Interviewer: Let's begin with the starting design. The target is a response regulator from Spirosoma, and the binder is a minibinder of 63 residues.
Target sequence: MDDFNPPPATNRRTIQRTRILLIDDNPDQCDIIQTVLHDCMPEVDLSIASTGESAFNQLRHCLDAKQVLPRLILLDLYLPLAEDGFRIIEQAKSSDSPYRLVPITLLSQSVRQPDVQRGYDLGANSYIAKPTSYAQWLLYMESLRDYWWHTVTPPPG
Starting binder: MKYYARINKKQLKKAVKRIEKRAKEKGIEIDVEVKQDKKENRYVIRLYREGEVRLYMFVESID

This is the structural model for those sequences.
């Protein structure tokens, strides 16, 4: 009877699950999004930050711990003001930012063309007018998933 | 780590068709519009519901 130590499951290069970072200060909204993502993207881990400061602390921690950055950031534009959301985009997309290539999707209650244009100019990658039905949430999130999961170019090697 | 999304016209057409298919399966009426922003080398995809845009996707073009 051989008594083997099975190989440890740990190693230096752990394969990490895909992660989405949601930046949203409304707990009810966060619950809705978490439920929708669990339905259409069960393979994804959702991290939540209620402020820009918390979001950048989490992103910094990923770098410091050598964890994979989120594949997508969902950003509520009003935190509580639209300027708070735009400031987050500016910081994340600045030329010196290690987060420049992480796609950002803005979420807003309604479409305001100046907000859409400003998000576009600052480097946001999508803009969603928050729907009022679960089926519409699924449609929009599945559309983002199909796009980002199926059209993402691998990192240069 | 880098995350990057670039598509060509063929991939774009497929993405649009997939969106339309998912909407139909859910019984959601939509219209999808694609425009090219040549100055910024991007496609702009707009999803309309009931005459109002509900989703934008801004997609970098591969020449």
């Amino acid at each position: 009877m051989d008594d083997f130590n099975p190989p440890p499951a740990t190693n230096r290069r752990t394969i990490q699950r895909t992660r989405i970072l949601l930046i949203d200060d409304n707990p009810d909204q966060c619950d809705i999004i978490q439920t929708v993502l669990h339905d259409c993207m069960p393979e994804v881990d959702l991290s939540i930050a209620s402020t820009g400061e918390s979001a950048f602390n989490q992103l910094r921690h990923c770098l410091d711990a050598k964890q994979v950055l989120p594949r997508l950031i969902l950003l509520d534009l009003y935190l509580p003001l639209a300027e708070d959301g735009f400031r987050i985009i500016e910081q994340a997309k600045s030329s010196d930012s290690p987060y420049r290539l992480v796609p950002i999707t803005l979420l807003s209650q309604s479409v305001r063309q100046p907000d859409v244009q400003r998000g576009y100019d600052l480097g946001a990658n999508s803009y969603i007018a928050k729907p009022t039905s679960y089926a519409q949430w699924l449609l929009y999130m599945e559309s983002l998933r199909d796009y980002w999961w199926h059209t993402v170019t691998p990192p240069p090697g | 780590m880098k995350y990057y999304a670039r598509i060509n016209k063929k991939q774009l057409k497929k993405a649009v068709k997939r969106i339309e298919k998912r909407a139909k399966e859910k019984g959601i009426e939509i219209d999808v519009e694609v425009k090219q922003d040549k100055k910024e080398n991007r496609y702009v995809i707009r999803l309309y519901r009931e005459g109002e845009v509900r989703l934008y996707m801004f997609v970098e073009s591969i020449d």
How does it sit?

Designer: Two parts of the binder do most of the touching. Its last strand, strand 4, runs beside a target strand, pairing backbone to backbone at the target's Asn125, Tyr127 and Ala129. Binder Tyr56 and Phe58 lie there, near target Tyr120. Its first helix faces the target's helical stretch from Leu138 to Tyr147, where binder Arg22 and Lys26 meet the acids Glu142 and Asp146. Every structure and outcome we discuss is a model's prediction; none has been tested at the bench.

Interviewer: Trial 1 puts threonine in place of Arg22, isoleucine in place of Arg54 and tyrosine in place of Phe58. Does the binder bind the target better with these swaps?

Designer: No, it is predicted to bind far worse, so the starting design stays the baseline. On helix 1, Arg22 has salt bridges to target Glu142 and Asp146; Thr22 keeps only a hydrogen bond to Asp146. On strand 4, Ile54 holds its contacts, while Tyr58 no longer touches target Ser126. The lost charge pairing probably hurts, though the three swaps can't be separated.

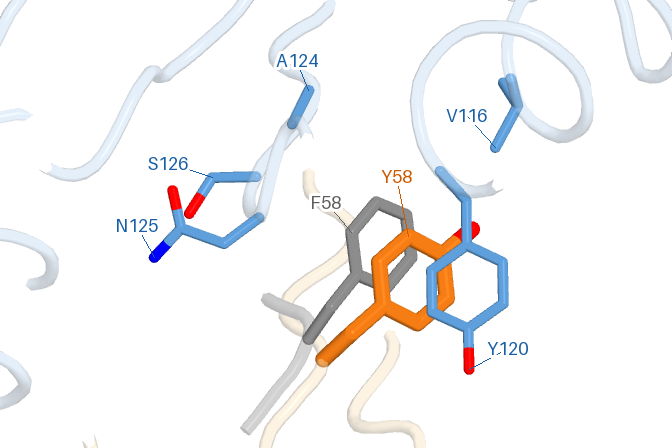
Tyrosine in place of binder Phe58, with the old side chain in gray, the new one in orange and target residues Tyr120, Asn125 and Ser126 among those in blue. Only one of the repeated predictions is pictured each time, with dashes for its possible hydrogen bonds; the description keeps to bonds found in a majority of the models.

Interviewer: Trial 2 has isoleucine in place of Arg22, methionine in place of Leu47 and methionine in place of Phe58. Does that cost us anything in binding to the target?

Designer: Yes, binding is predicted to be worse, and the baseline is unchanged. Ile22 rests on target Leu139 and Glu142 but can't form a salt bridge. Met47, on strand 3, gains contact with target Leu139. Met58 keeps Tyr120 and loses Asn125's side and Ser126. An uncharged side chain facing two acids is a likely part of the trouble.

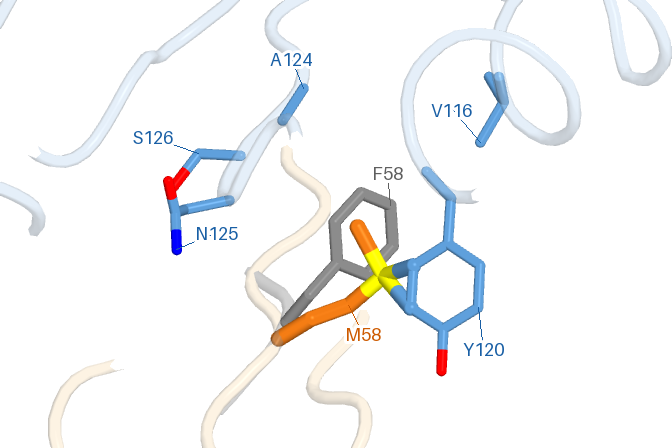
Methionine in place of binder Phe58, near target Tyr120, Asn125 and Ser126.

Interviewer: Trial 3: lysine in place of Arg22, leucine in place of Asp37, threonine in place of Phe58. Improves, impairs or maintains?

Designer: Likely impairs; the prediction is worse and the baseline stands. Lys22 keeps the positive charge, yet the model shows no salt bridge from it. Leu37, on strand 2, loses Asp37's hydrogen bond to target Tyr120. Thr58 still reaches Tyr120 and Asn125 but not Ser126, perhaps because it is much smaller than phenylalanine.

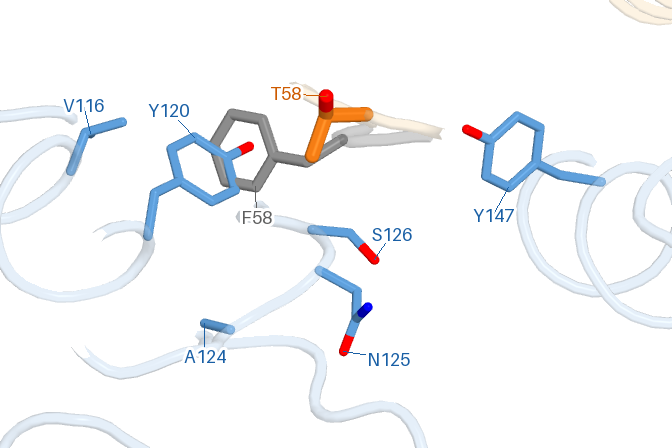
Threonine in place of binder Phe58, beside target Tyr120, Asn125 and Ser126.

Interviewer: For trial 4, I'd be much obliged if you could tell me whether affinity improves with methionine in place of Lys26, glutamate in place of Arg49 and asparagine in place of Val53.

Designer: No, predicted affinity is about the same, so the baseline stays. Met26, on helix 1, gives up a salt bridge to target Glu142 but still lies on Leu138 and Leu139 and adds Ala135. Glu49, on strand 3, gains hydrogen bonds to target Gln136 and Tyr140. Asn53 only grazes Val111. Greasy contact and new polar contact may offset the lost charge pair.

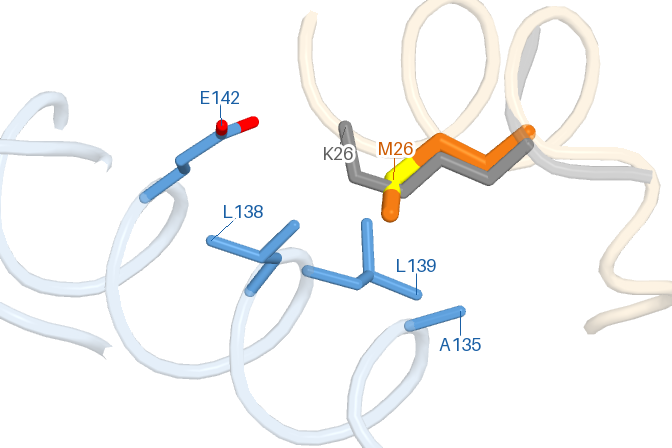
Methionine in place of binder Lys26, against target Ala135, Leu138, Leu139 and Glu142.

Interviewer: Trial 5 brings serine in place of Met1, phenylalanine in place of Tyr56 and arginine in place of Phe58. Does it bind better?

Designer: No, about the same by prediction, and the baseline holds. Residue 1 touches nothing steadily either way. Phe56 loses Tyr56's hydrogen bond to target Gln113 and its contacts with Val111 and Val116. Arg58 loses Ser126 but gains hydrogen bonds to the backbone of Tyr120 and Ala124, which may make up for the missing ring.

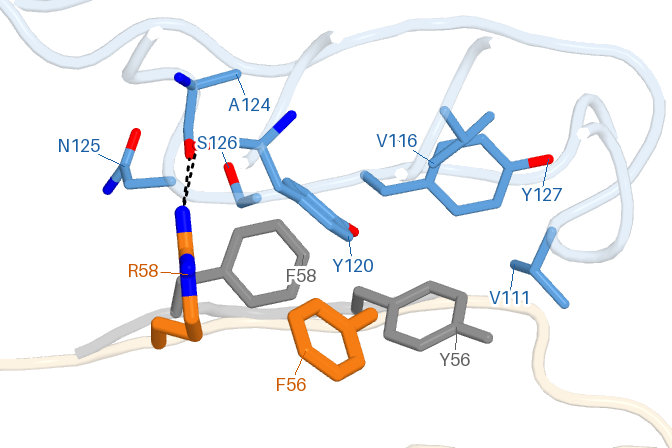
Arginine in place of binder Phe58 and phenylalanine in place of Tyr56, with target Tyr120, Ala124 and Tyr127 among the residues drawn.

Interviewer: Trial 6 has serine in place of Ala5, tyrosine in place of Arg54 and valine in place of Phe58. Any cost?

Designer: Yes, a large predicted loss, so the baseline remains. Ser5, in the opening loop, shifts from target Tyr147 to Trp148. Tyr54 actually gains contacts, with Leu139 and Ser143. Val58 keeps Tyr120 but misses Asn125's side and Ser126, and elsewhere Arg22 drops its salt bridge to Glu142. Valine's smaller, ringless side chain is one plausible cause.

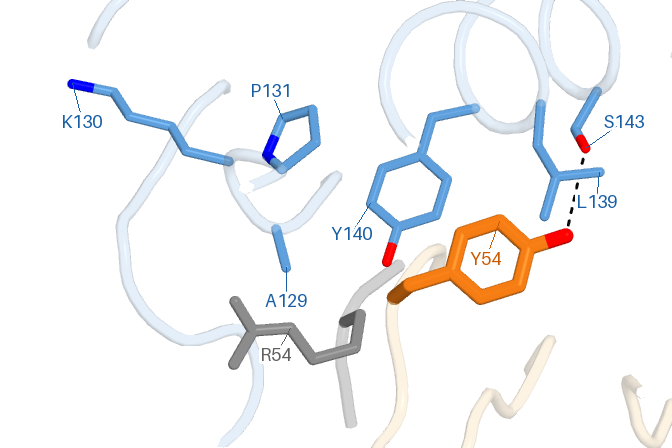
Tyrosine in place of binder Arg54, near target Leu139, Tyr140 and Ser143.

Interviewer: Trial 7: proline in place of Tyr3, methionine in place of Ile19, aspartate in place of Glu40. What's the estimate?

Designer: Likely improves: it is predicted better and becomes the new baseline. The contacts don't explain why. Pro3, in the opening loop, just grazes target Leu101 where Tyr3 had lain on Pro103. Met19, on helix 1, lightly touches Leu139 and Ser143, and Asp40 stays close to Tyr120 as Glu40 did. Nearby, binder Tyr4 picks up Leu101.

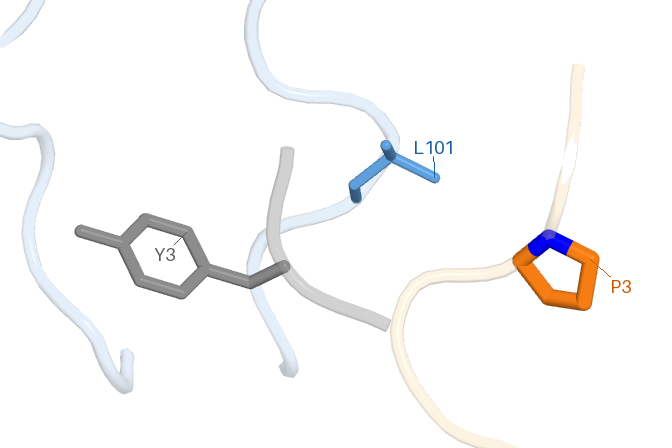
Proline in place of binder Tyr3, near target Leu101, with the old binder laid onto the new pose.

Interviewer: On that new baseline, trial 8 puts leucine in place of Tyr4, tyrosine in place of Arg22 and glutamate back in place of Asp40. Does affinity improve?

Designer: No, it's predicted steady, so the baseline from trial 7 stays. Leu4 loses firm contact with target Leu101 and Pro103. Tyr22 gives up the salt bridges but lies on Glu142, Ser143 and Asp146, with a hydrogen bond to Asp146. That broad polar ring may stand in for the charge here. Glu40 sits much as Asp40 did.

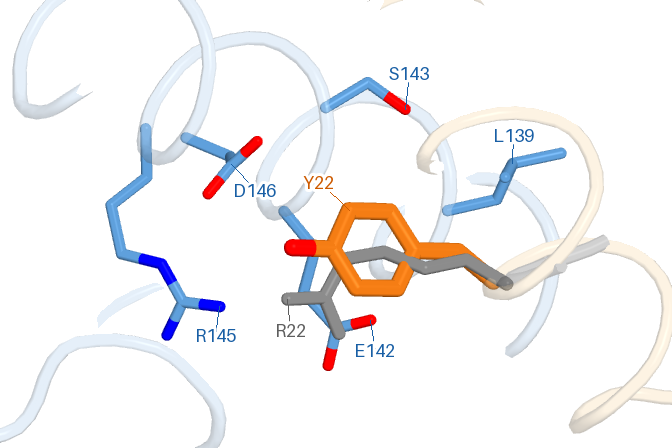
Tyrosine in place of binder Arg22, among target Glu142, Ser143 and Asp146.

Interviewer: Trial 9 has phenylalanine in place of Ala23, glutamine in place of Ile30 and glutamine in place of Phe58. Better?

Designer: No, far worse by prediction, and the baseline is kept. The model can't place this variant reliably, so there are no new contacts to read. In the baseline, Ala23 lies snugly on target Leu139 and Phe58 on Tyr120, Asn125 and Ser126. A bulky ring at 23 or a polar chain at 58 could each disrupt that.

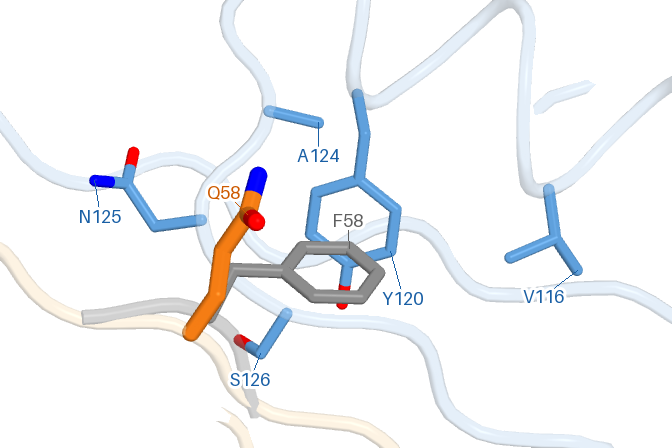
Glutamine in place of binder Phe58, by target Tyr120, Asn125 and Ser126.

Interviewer: Trial 10: asparagine in place of Tyr4, glutamine in place of Leu55, leucine in place of Tyr56. Does that cost binding?

Designer: Yes, a great deal by prediction; the baseline doesn't move. Asn4 trades three loop contacts for one hydrogen bond to target Asn125. Gln55 still lies on Ile128. Leu56 keeps only its backbone pairing with Tyr127, losing Val111, Val116 and the hydrogen bond to Gln113. Leucine has neither ring nor hydroxyl, which likely matters.

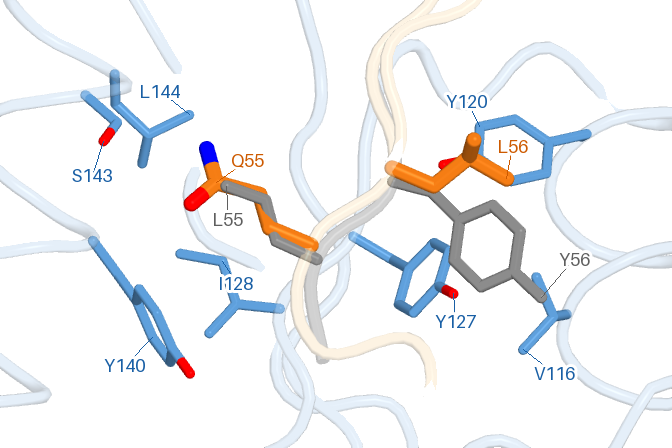
Leucine in place of binder Tyr56 and glutamine in place of Leu55, with target Val116, Tyr127 and Ile128 among the residues drawn.

Interviewer: Trial 11 puts phenylalanine in place of Pro3, threonine in place of Gln11 and isoleucine in place of Val53. Your estimate?

Designer: Likely impairs, and badly; the baseline stays. Phe3 does find target Asn125. Thr11, on helix 1, keeps contact with Thr151 but loses Gln11's hydrogen bond to that residue's backbone, perhaps because it is shorter. Ile53 merely skims Val111. Binder Asp37 and Arg42 also lose hydrogen bonds to Tyr120.

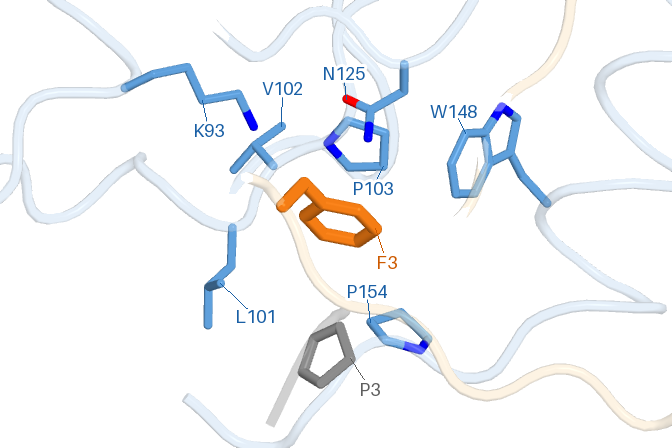
Phenylalanine in place of binder Pro3, near target Leu101 and Asn125, with the old binder laid onto the new pose.

Interviewer: And trial 12, with glutamate in place of Arg22, glycine in place of Ile30 and isoleucine in place of Val53: does affinity improve?

Designer: No, predicted affinity drops sharply, and the baseline is unchanged. The variant has no trustworthy pose. Still, Arg22 pairs with target Glu142 and Asp146 in the baseline, and a glutamate there would set negative charge against negative charge. That probably contributes, alongside whatever the other two swaps do.

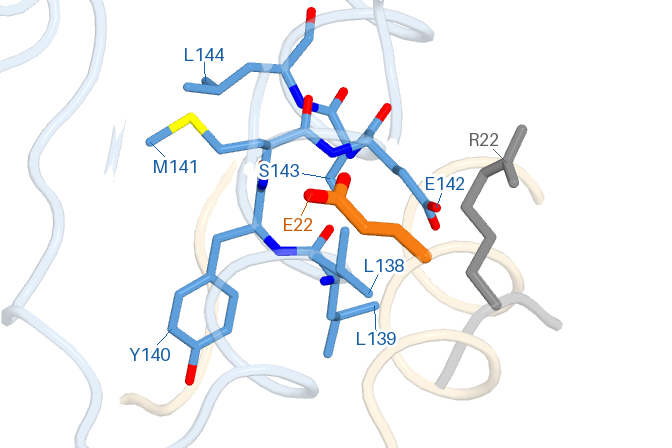
Glutamate in place of binder Arg22, near target Glu142, with the variant laid onto the earlier design's pose.

Interviewer: Trial 13: methionine in place of Ile7, arginine in place of Lys26, lysine in place of Met57. Better?

Designer: No, far worse by prediction, so the baseline stands. Again the pose is too uncertain to read. In the baseline, Met57 on strand 4 lies against target Ser143, Leu144 and Tyr147; a charged lysine likely suits that greasy spot poorly. Lys26 to arginine keeps the charge, so it looks a less obvious culprit.

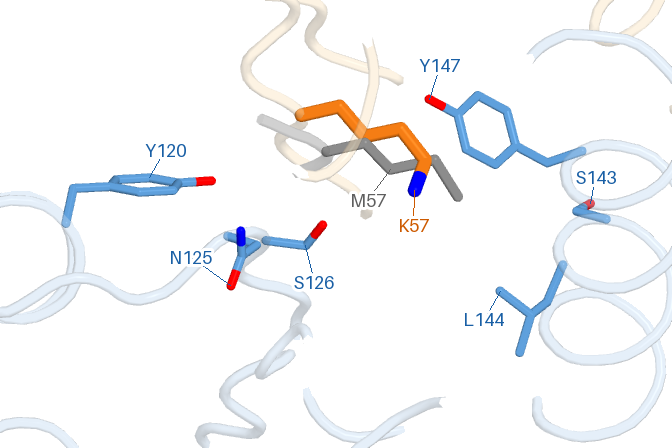
Lysine in place of binder Met57, near target Ser143, Leu144 and Tyr147.

Interviewer: Trial 14 has tyrosine in place of Ala15, isoleucine in place of Leu55 and isoleucine in place of Met57. Does it cost us anything?

Designer: No, it is predicted to gain binding, and it becomes the new baseline. Ala15, on helix 1, touches only target Tyr147. Tyr15 covers Ser143, Asp146, Tyr147 and Thr151 and hydrogen-bonds to the backbone of Ser143. Ile55 adds Tyr140 to Ile128, while Ile57 keeps just Tyr147. The larger aromatic surface at 15 probably helps, though the trio arrives together.

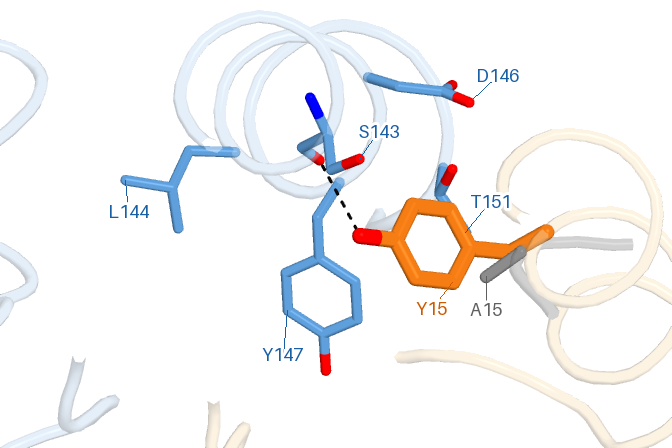
Tyrosine in place of binder Ala15, against target Ser143, Asp146, Tyr147 and Thr151.

Interviewer: From there, trial 15 puts methionine in place of Gln11, methionine in place of Asp40 and tyrosine in place of Leu47. What do you estimate?

Designer: Likely impairs, by a wide margin; trial 14's design remains the baseline. Met11 lies on target Thr151 but loses the hydrogen bond to its backbone. Met40 loses Asp40's hydrogen bond to Tyr120. Tyr47 gains Leu139 and Tyr140, evidently not enough. Two polar side chains turned greasy is a fair suspicion.

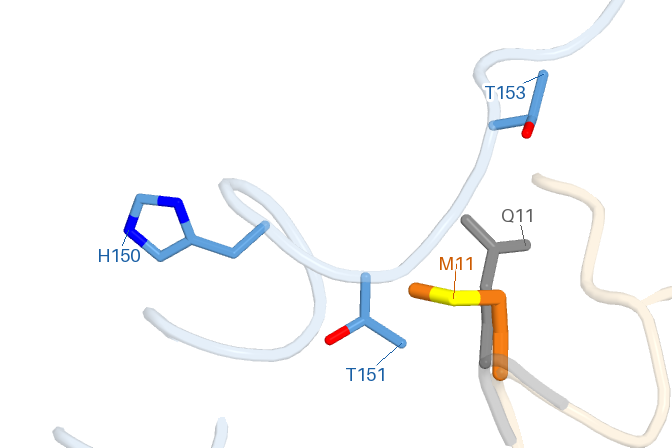
Methionine in place of binder Gln11, near target Thr151.

Interviewer: Does affinity improve in trial 16, with methionine in place of Lys2, valine in place of Ile7 and lysine in place of Arg49?

Designer: No, it's predicted steady, and the baseline stays. Met2 just brushes target Leu101. Val7, on strand 1, touches Tyr147, Thr151 and Val152 only lightly. Lys49 still lies on Gln136 but loses hydrogen bonds to it and Tyr140. All three are mild changes in size or charge, which fits a flat result.

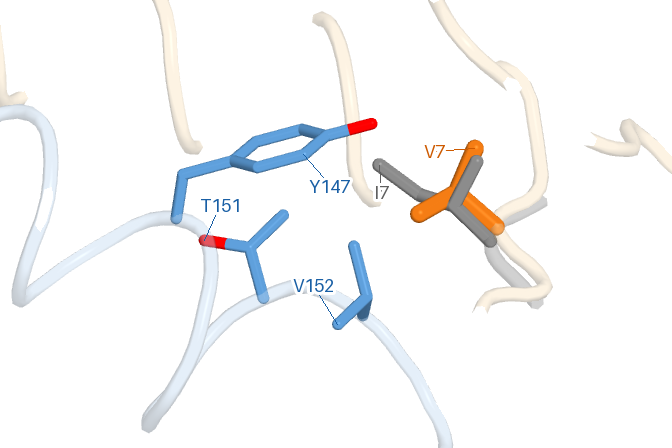
Valine in place of binder Ile7, near target Tyr147, Thr151 and Val152.

Interviewer: Trial 17: asparagine in place of Pro3, phenylalanine in place of Tyr4, serine in place of Ala5. Does the binder bind better?

Designer: Yes, better by prediction, and this is the new baseline. Asn3 hydrogen-bonds to the backbone of target Arg100, and its own backbone bonds to Asn125. Phe4 moves from Leu101 onto Tyr120, Gly123 and Asn125. Ser5 gains a hydrogen bond to Tyr147 and touches Trp148. The loop's closer fit likely helps, but no single swap can claim it.

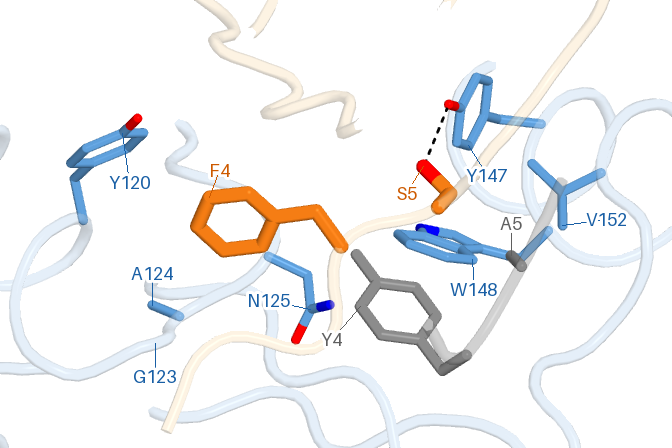
Phenylalanine in place of binder Tyr4 and serine in place of Ala5, near target Tyr120, Asn125, Tyr147 and Trp148, with the old binder laid onto the new pose.

Interviewer: So which design finishes on top?

Designer: The one from trial 17, predicted to bind far better than the start.
Final binder: MKNFSRINKKQLKKYVKRMEKRAKEKGIEIDVEVKQDKKDNRYVIRLYREGEVRIYIFVESID

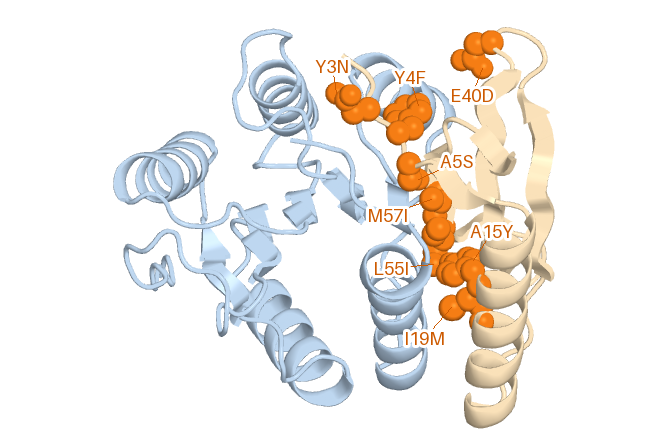
The whole final complex, target in pale blue and binder in pale orange, with side chains that differ from the start as orange spheres.

Interviewer: What does this target want from a binder?

Designer: On strand 4, the predictions favor phenylalanine at 58, against target Tyr120, Asn125 and Ser126: none of six replacements gains, though arginine holds level alongside other swaps. Tyrosine at 56 is a sound choice; phenylalanine seems tolerated, leucine doubtful. Isoleucine at 55 and 57 fits the greasy patch, where lysine at 57 looks risky.

On helix 1, position 22 faces Glu142 and Asp146. Arginine suits it, tyrosine may substitute, and glutamate is best avoided. A broad tyrosine at 15 and glutamine at 11 look favorable, and a small alanine at 23 seems safer than a bulky ring.

In the opening loop, asparagine, phenylalanine and serine at 3, 4 and 5 work as a set; serine at 5 also appears in a losing trio, so don't credit it alone. Keep an acid at 40, near Tyr120. Position 49 is forgiving. Since swaps come in threes, most of these are leanings, not rules.